# Fitting an antibody to a DUF4279 domain-containing protein

This site on a bacterial DUF4279 domain-containing protein mixes aromatic side chains with acids and lysines across a set of strands and loops. An antibody has to cover the greasy patches while finding partners for the polar groups it takes out of water.

Target sequence: MLNNSIEVTFYMESNDYINMREIDKILNIKNAEFYSKGDLFTSPNKKVQFIIEHSYYSFGIDKEENLNEKINKIMQKIEDIKKNLNYIFKKYKLNKELIIYSWANDEATREYKISLKQIQLLSELGIELKIIHYNI

Starting antibody Fv: VH: EVQLVQSGAEVKKPGASVKVSCKASGYTFHRDHIHWVRQAPGQGLEWIGGINIYDETPFYRRKFQGRVTMTADTSTSTVYMELSSLRSEDTAVYYCARKISLRRYQAFYWGQGTLVTVSS VL: DVQVTQSPSSLSASVGDRVTITCRSSQSAEYSDGYISLSWYLHKPGKAPQLLIYEASKRASGVPDRFSGSGSGTDFTLTISSLQPEDFATYYCQQSDFIVSTFGQGTKVEIK

In silico complex, binder last:
């Protein structure tokens, strides 16, 4: 059985200030990563500090072992919050991407499946699909 | 205050395995990747691989595939790297490291290192 | 496979010298939005690597002004404008992405 060799992330971003805390209140996604343009980032050891240059909000999925189940899980998460996403996308100008990060460290063939319904969901929400593959 | 704290030095014989731990101190893991990098005596830094803490998915450099296992225990904010079938050339200081941020700010913040010595 | 090559592998210099180290990658470190995934570290025996420069040219907090980074695409440079006694160390460039991280082989800066 092939193990999962992908990570899936939904990502929305703007070059402008957007109060991403308000977006988080609307979406209420556990463990989302977000910053507003102008936020001060401080690393945990306090050795790196800088001003965030882009407003962004991202989330992924919990543990899942099957490639296509990871894709299905993030797609279902997006569908579950579709109404809130529509509200946000009308209110804010955002670049929106679903990113599939994949890697290969063996000779196995891997199949990635995105159903017609999933393609339609992304299209309706104006979400771009990006696949980034690494040979490691 | 906040740092990655690694387990202590290990001495192993060829053919054995070693398991090094890396614990976050002063914060709880979020959506993070923890990477492992080693430095053999007189050599440069060599990336081994890493693990997505949140979905617990590891990614291994091909050179180490089949010999390395990375696991995470989010309840204790600890990551483990196990390297099996040890050889003398696996003698190195092993570092765990965290990215500052996952996508945009990808420089590493490092643990203190763990010396692993493999000798006959 | 991303390959990262540093030049020179080692050099001898005196306190006060200007030192230049180059880093060349087989794959562009630039994203379409202008982010550059290239960092520089200082490493001394017995210590963890210390971040000097991130995003090709930005100094980490507490890093002296004598350290500067530049470059784009596949070619990057670390410059130490006036070498100090504490700067004798090995320097590494790093190209890092969401999954993969690649280090140059290192440049050892030794006292002449």
């Amino acid at each position: 059985m092939l193990n999962n060799s992908i990570e899936v992330t939904f990502y929305m971003e703007s070059n402008d200030y957007i109060n991403m805390r308000e977006i988080d209140k609307i979406l209420n996604i556990k463990n989302a990563e977000f910053y507003s343009k102008g936020d001060l980032f401080t690393s945990p050891n306090k050795k790196v500090q800088f001003i965030i240059e882009h407003s962004y909000y991202s989330f992924g999925i919990d543990k899942e072992e099957n490639l296509n189940e990871k894709i299905n899980k993030i797609m279902q998460k997006i569908e579950d919050i579709k109404k809130n996403l529509n509200y946000i996308f009308k209110k804010y100008k955002l670049n929106k991407e679903l990113i599939i990060y994949s890697w290969a460290n063996d000779e196995a063939t891997r199949e990635y499946k995105i159903s017609l319904k999933q393609i339609q969901l992304l299209s309706e929400l104006g979400i771009e699909l990006k696949i980034i593959h690494y040979n490691i | 205050e906040v740092q990655l704290v690694q387990s202590g030095a290990e001495v192993k014989k060829p053919g054995a395995s070693v398991k090094v731990s890396c614990k976050a101190s002063g914060y709880t893991f979020h959506r993070d990747h923890i990477h492992w990098v080693r430095q053999a005596p007189g050599q440069g830094l060599e990336w081994i691989g890493g693990i997505n803490i949140y979905d617990e998915t590891p990614f291994y450099r091909r050179k180490f595939q089949g010999r390395v296992t990375m696991t995470a225990d989010t309840s204790t904010s600890t990551v483990y790297m196990e390297l099996s079938s040890l050889r003398s050339e696996d003698t190195a200081v092993y570092y765990c490291a965290r990215k500052i941020s996952l996508r945009r700010y990808q420089a590493f913040y490092w643990g203190q290192g763990t010396l692993v010595t493999v000798s006959s | 496979d991303v390959q990262v090559t540093q030049s020179p592998s080692s050099l001898s210099a005196s306190v006060g010298d200007r030192v230049t180290i180059t880093c060349r990658s087989s794959q562009s470190a630039e994203y379409s939005d202008g982010y550059i995934s290239l960092s520089w570290y200082l490493h001394k025996p017995g210590k963890a690597p210390q971040l000097l420069i991130y995003e090709a040219s930005k100094r980490a907090s507490g890093v002296p002004d004598r350290f500067s980074g530049s470059g784009s695409g596949t070619d990057f440079t670390l410059t130490i404008s006036s070498l100090q006694p504490e700067d004798f160390a090995t320097y590494y460039c790093q190209q890092s992405d969401f999954i993969v991280s690649t280090f140059g082989q290192g440049t050892k800066v030794e006292i002449k």

All structures and outcomes here come from computation, not experiment. Residues are numbered sequentially along each chain, and the antibody's are labelled heavy or light. Each round is built on, and compared with, the best design so far.

## Round 1: heavy N52V

Heavy N52V, in CDR-H2, is expected to reduce affinity. Asparagine hydrogen bonds to target E7 and rests against it, whereas valine hardly reaches it. The acid probably misses its polar partner, and asparagine stays.

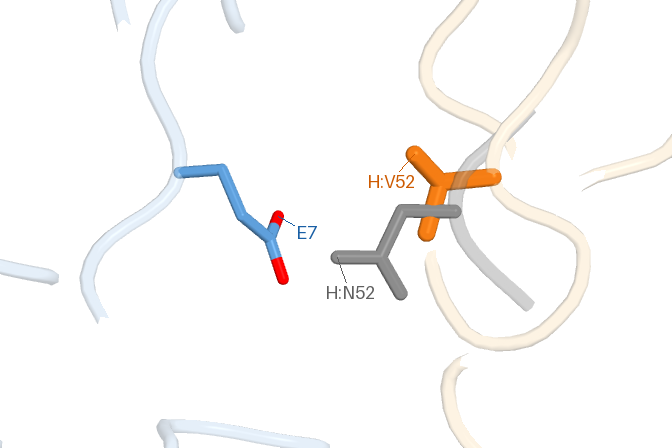
Heavy N52V beside target E7, with the old side chain gray, the new one orange and target residues blue. In every panel, a dashed line is a polar contact in that particular model; the text follows the consensus of the predictions, so the two can differ.

## Round 2: light I99P

Light I99P, in CDR-L3, makes a far poorer predicted binder. Both residues lie against target W103 and Y134, so those contacts do not explain the drop. Proline may distort the loop by restricting its backbone.

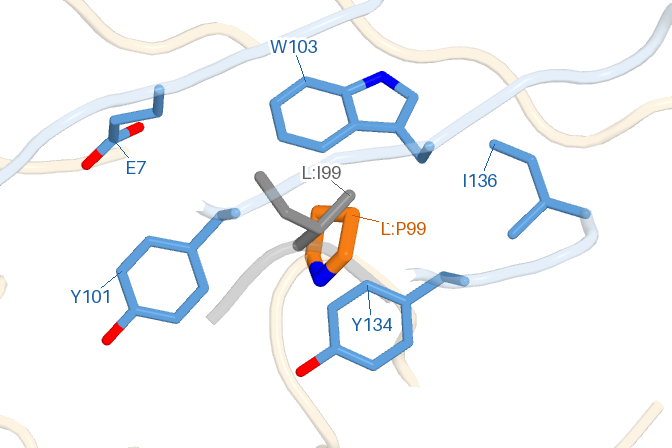
Light I99P near target Y101, W103 and Y134.

## Round 3: heavy R31N

With heavy R31N, in CDR-H1, the modelled interaction gets stronger. Arginine hydrogen bonds to target S58 and touches F59; asparagine instead bonds to and packs against target T9. Nearby, heavy F29 meets target E33, and heavy H30 pairs backbones with target N31. The shorter side chain seems to let the loop settle, and this becomes the best design so far.

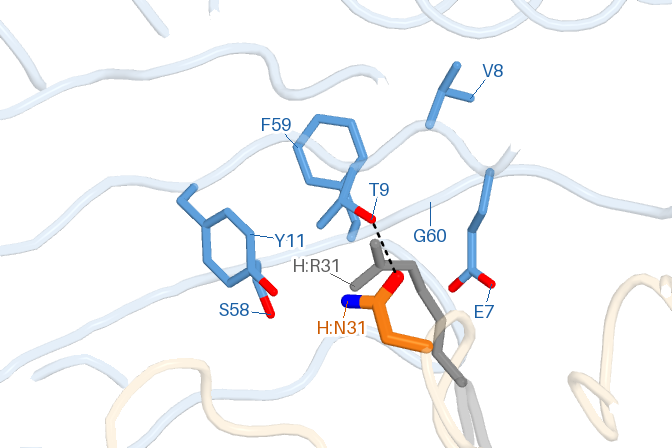
Heavy R31N near target T9, S58 and F59, with the old binder laid onto the new pose.

## Round 4: heavy E56M

Heavy E56M, in CDR-H2, is expected to enhance affinity and is carried forward. Methionine gives up glutamate's salt bridge to target K63 but still lies against that lysine, whose hydrocarbon stem can suit a nonpolar neighbor. Heavy H30 also gains contact with target A32 and hydrogen bonds to target S58, so part of the benefit may be indirect.

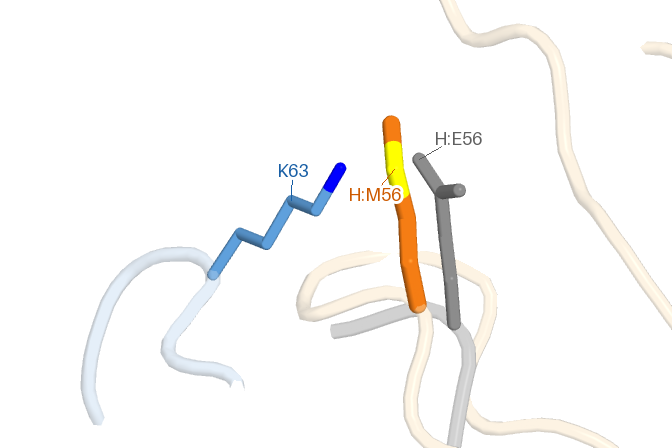
Heavy E56M beside target K63.

## Round 5: heavy D55S

Heavy D55S leaves predicted affinity about the same and is not kept. Serine removes a CDR-H2 negative charge near target E7 and only grazes target I61 through E64. Meanwhile, heavy Y54 loses its hydrogen bonds to target N31 and D62. The two effects may cancel, or both may be small.

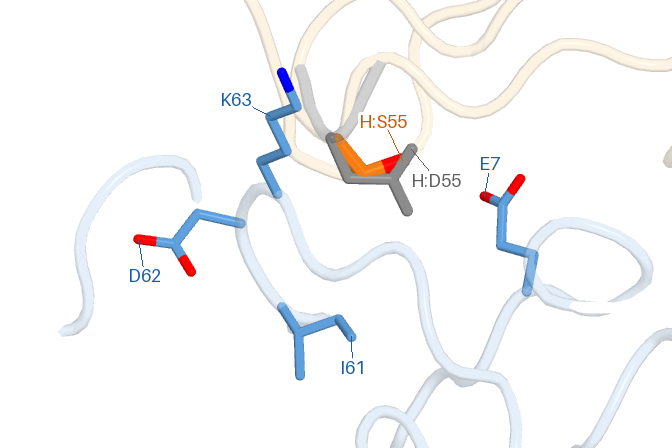
Heavy D55S near target E7, I61, D62 and K63.

## Round 6: heavy Y54F

Heavy Y54F, also in CDR-H2, is expected to hurt. The ring still meets target N31, but the hydrogen bonds to target N31 and D62 disappear. Round 5 loses those bonds without a net cost, so the explanation may lie partly in CDR-H1, where heavy Y27 and T28 now lose contacts with target N31.

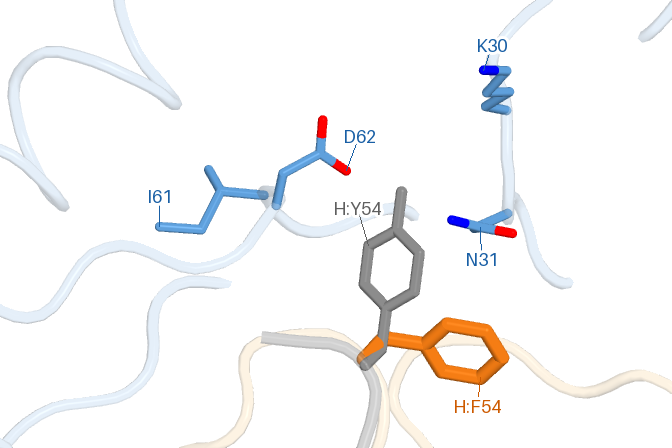
Heavy Y54F near target N31, I61 and D62.

## Round 7: heavy Y27L/H30S/R103E/Y109W

The modelled interaction gets much weaker with heavy Y27L/H30S/R103E/Y109W. In CDR-H1, leucine loses tyrosine's bonds to target N31, while serine holds only target N31 out of histidine's broad network. In CDR-H3, glutamate trades arginine's salt bridge with target E13 for contacts with target Y11 and Y101. Tryptophan covers target S43 and P44 in place of P44 and N45. The CDR-H1 losses look costly, but no single substitution can be blamed.

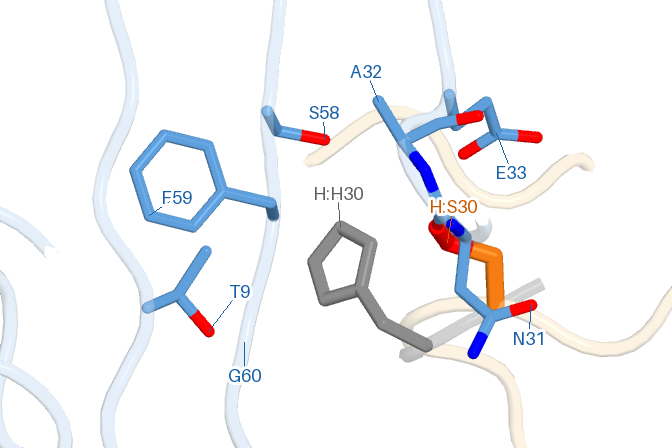
Heavy H30S near target T9, N31, S58, F59 and G60.

## Round 8: heavy Y54R

Heavy Y54R is expected to reduce affinity sharply. Arginine leans on target G60, abandoning tyrosine's contacts with target N31 and D62, and heavy Y27 and T28 again lose bonds to target N31. Since phenylalanine costs less, the aromatic ring itself probably matters.

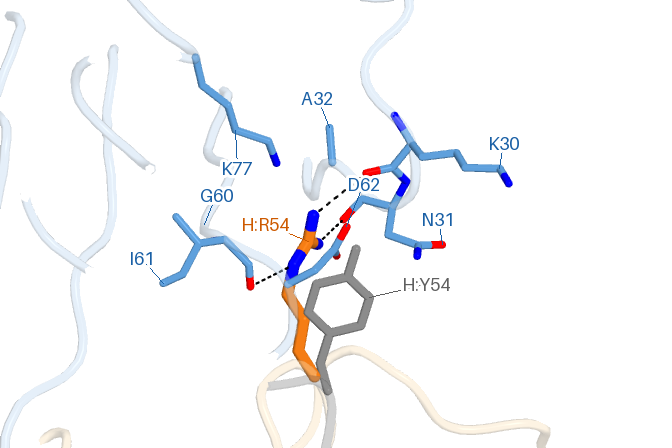
Heavy Y54R near target N31, G60 and D62.

## Round 9: heavy H30L

The heavy H30L variant is a much poorer predicted binder. Histidine nestles against target T9, A32 and S58 through G60, hydrogen bonding to the backbone of that last stretch and to the S58 side chain. Leucine touches only target N31. This spot appears to need a polar ring that hydrophobic bulk cannot replace.

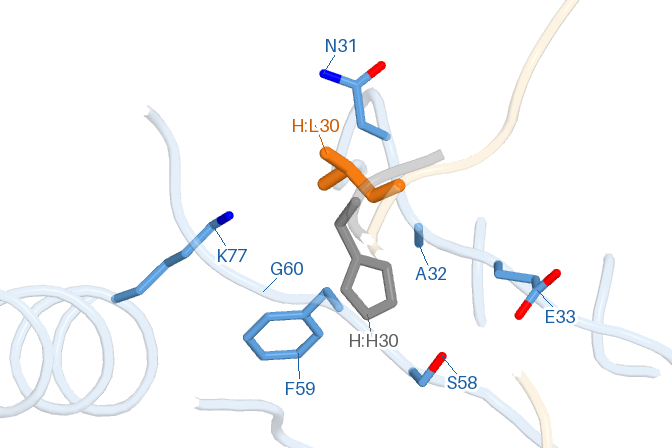
Heavy H30L near target N31, A32, S58, F59 and G60.

## Round 10: heavy D55Q

Heavy D55Q is expected to hurt badly. Glutamine removes the like charge near target E7, packs against target E7 and I61, and bonds to the backbone of target V8. However, heavy Y27 loses contacts with target N31, and heavy H30 loses its bond to target F59. Serine removes the same charge harmlessly, which suggests that the longer side chain disturbs the fit of CDR-H1.

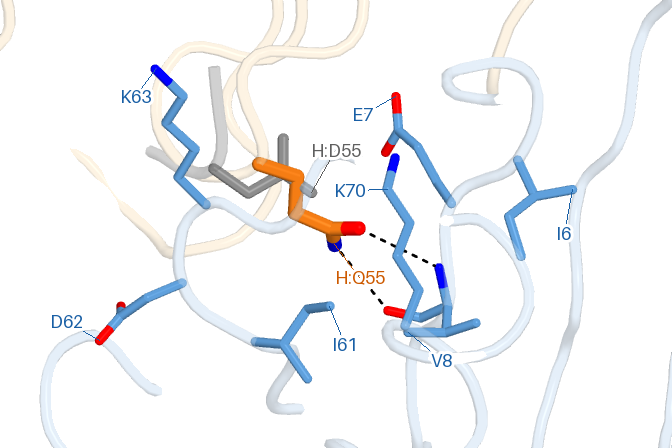
Heavy D55Q near target E7, V8 and I61.

## Round 11: heavy T57R

With heavy T57R, in CDR-H2, the modelled interaction gets weaker. Threonine hydrogen bonds to target K70, whereas arginine puts a positive charge beside it. Arginine keeps contact with target W103 and adds a salt bridge to target E65 and a bond to the target E64 backbone, but these apparently do not compensate.

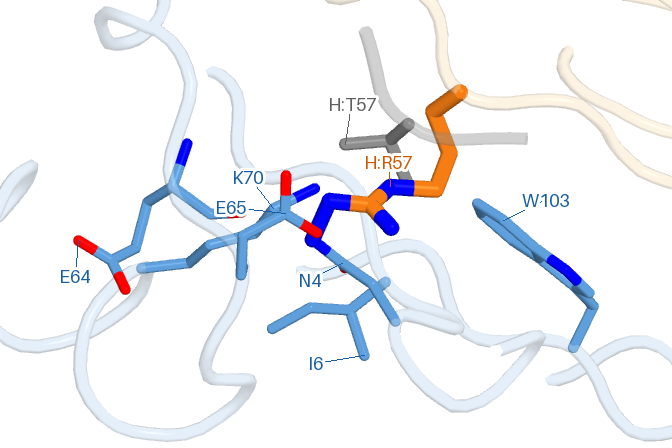
Heavy T57R near target E64, E65, K70 and W103.

## Round 12: heavy M56Y

Heavy M56Y is expected neither to help nor to hurt. Tyrosine rests against target K63 just as methionine does, suggesting that either large, uncharged side chain will serve. The best design so far keeps methionine.

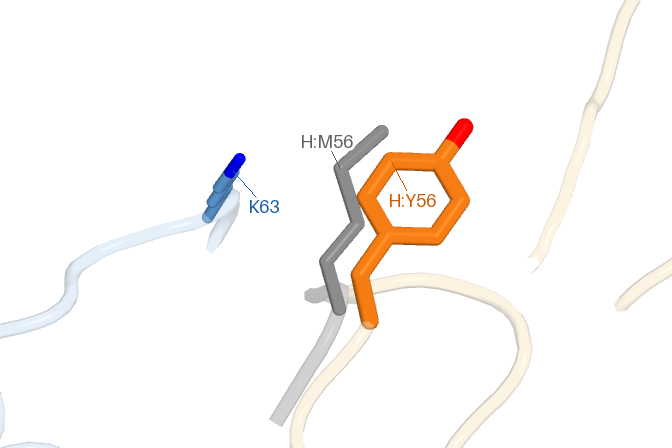
Heavy M56Y beside target K63.

## Round 13: light Y35N

Light Y35N, in CDR-L1, gives a poorer predicted binder. Neither residue makes lasting contact with the target, so direct contacts offer no explanation. Heavy Y27 loses contacts with target N31, hinting at an indirect effect on how the antibody sits.

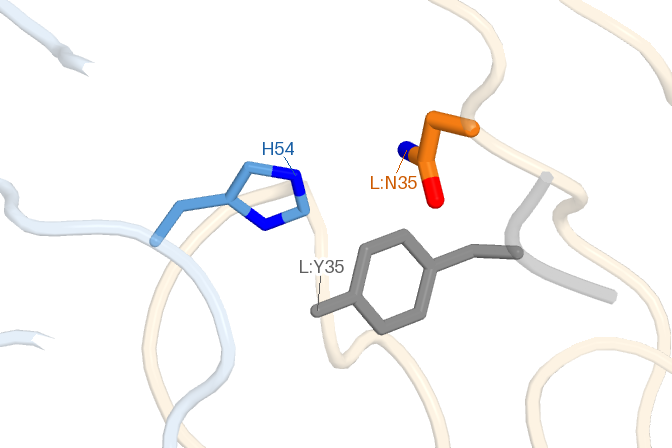
Light Y35N shown with target H54.

## Round 14: heavy N31K/T57F/S101W and light V100M

Together, heavy N31K/T57F/S101W and light V100M are expected to reduce affinity greatly. Lysine loses asparagine's hydrogen bond, which by now is to target E33. Phenylalanine spreads over target L2 through S5 but cannot bond to target K70. In CDR-H3, tryptophan loses serine's packing against target F41 and F50, and in CDR-L3, methionine keeps target I136 but loses Y134. The whole antibody shifts, perhaps to accommodate the added bulk, and the individual effects cannot be separated.

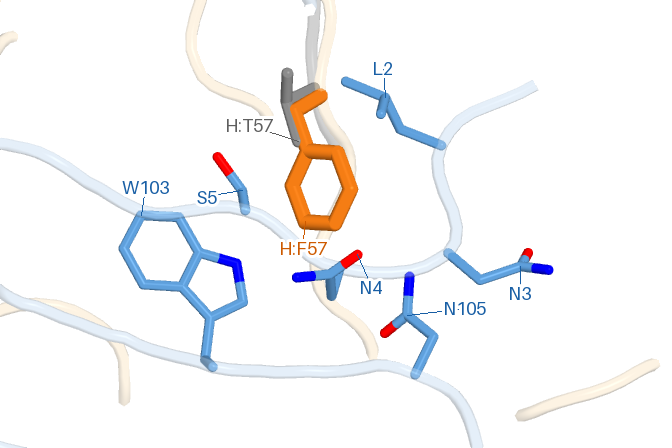
Heavy T57F near target L2 through S5 and W103, with the old binder laid onto the new pose.

## Round 15: heavy D55S/M56E and light Y31Q/F98Y

Combining heavy D55S/M56E with light Y31Q/F98Y gives a better predicted binder, and all four are carried forward. In CDR-L3, tyrosine preserves phenylalanine's packing against target E7 and Y101 and adds a hydrogen bond to that acid. Serine removes the like charge near target E7, although heavy Y54 again loses its hydrogen bonds. Glutamate restores the salt bridge to target K63, and light position 31 has no stable target contact before or after.

Better surroundings for target E7 are a plausible explanation. Still, heavy D55S alone is neutral, and neither light substitution is tested separately.

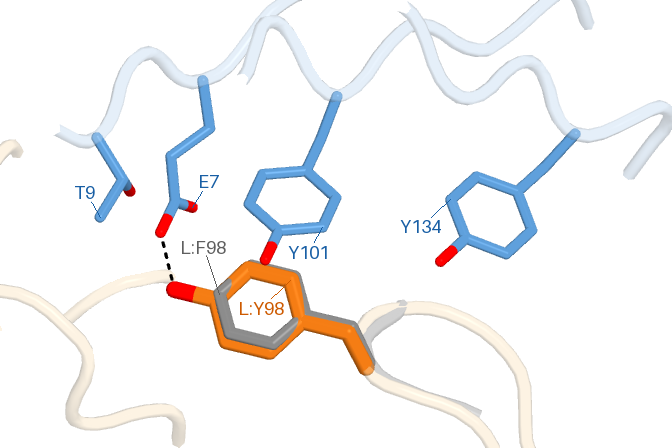
Light F98Y near target E7, T9, Y101 and Y134.

## Round 16: light Y54F

The modelled interaction is essentially unchanged by light Y54F, a framework substitution. Phenylalanine keeps the contact with target V48 and drops a hydrogen bond to the target Q49 backbone. That bond seems to contribute little, though tyrosine stays.

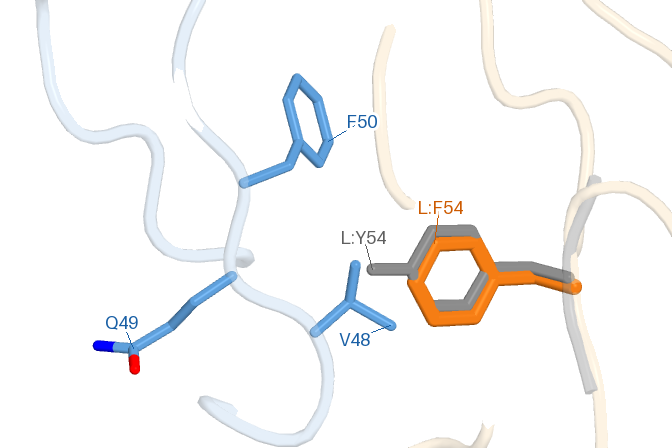
Light Y54F near target V48, Q49 and F50.

## The final design

The best design overall comes from round 15 and is a far better predicted binder than the start. It carries heavy R31N/D55S and light Y31Q/F98Y, with heavy position 56 back at its original glutamate.

Final sequence: VH: EVQLVQSGAEVKKPGASVKVSCKASGYTFHNDHIHWVRQAPGQGLEWIGGINIYSETPFYRRKFQGRVTMTADTSTSTVYMELSSLRSEDTAVYYCARKISLRRYQAFYWGQGTLVTVSS VL: DVQVTQSPSSLSASVGDRVTITCRSSQSAEQSDGYISLSWYLHKPGKAPQLLIYEASKRASGVPDRFSGSGSGTDFTLTISSLQPEDFATYYCQQSDYIVSTFGQGTKVEIK

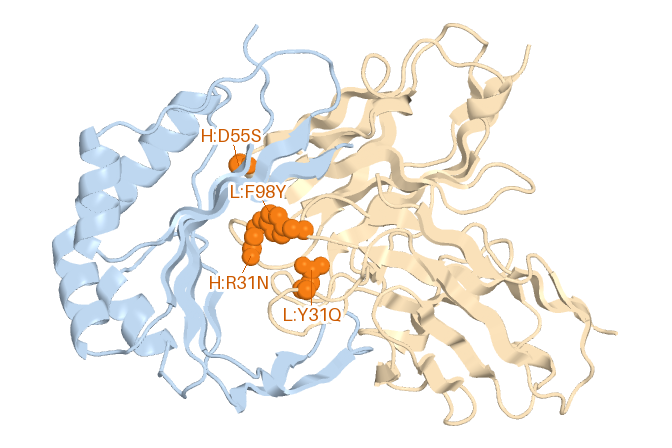
The final complex, with the target pale blue, the binder pale orange and side chains that differ from the start as orange spheres.

## What this target wants

The predictions favor a closely seated CDR-H1. That means histidine at heavy 30, bonding along target S58 through G60, and asparagine in preference to arginine at heavy 31. Heavy Y27 holds target N31, a contact that many poorer variants lose.

Around target E7, they favor hydrogen bond donors: asparagine at heavy 52 and, as part of a combination, tyrosine at light 98. Heavy 54 does best with tyrosine, heavy 55 with a short side chain, and heavy 57 with threonine facing target K70. Heavy 56 is more permissive. Methionine beats glutamate as a single substitution and tyrosine matches methionine, yet glutamate appears in the best combination.

Light I99 and V100 supply nonpolar cover for target W103, Y134 and I136. In CDR-H3, small heavy S101 fits against target F41 and F50 and heavy R103 pairs with target E13, though neither is tested alone.

The predictions argue against proline at light 99, leucine at heavy 30, valine at heavy 52, glutamine at heavy 55 and arginine at heavy 54 or 57. They also favor keeping light Y35 despite its lack of steady target contact, and passing over new local contacts that come at the expense of CDR-H1.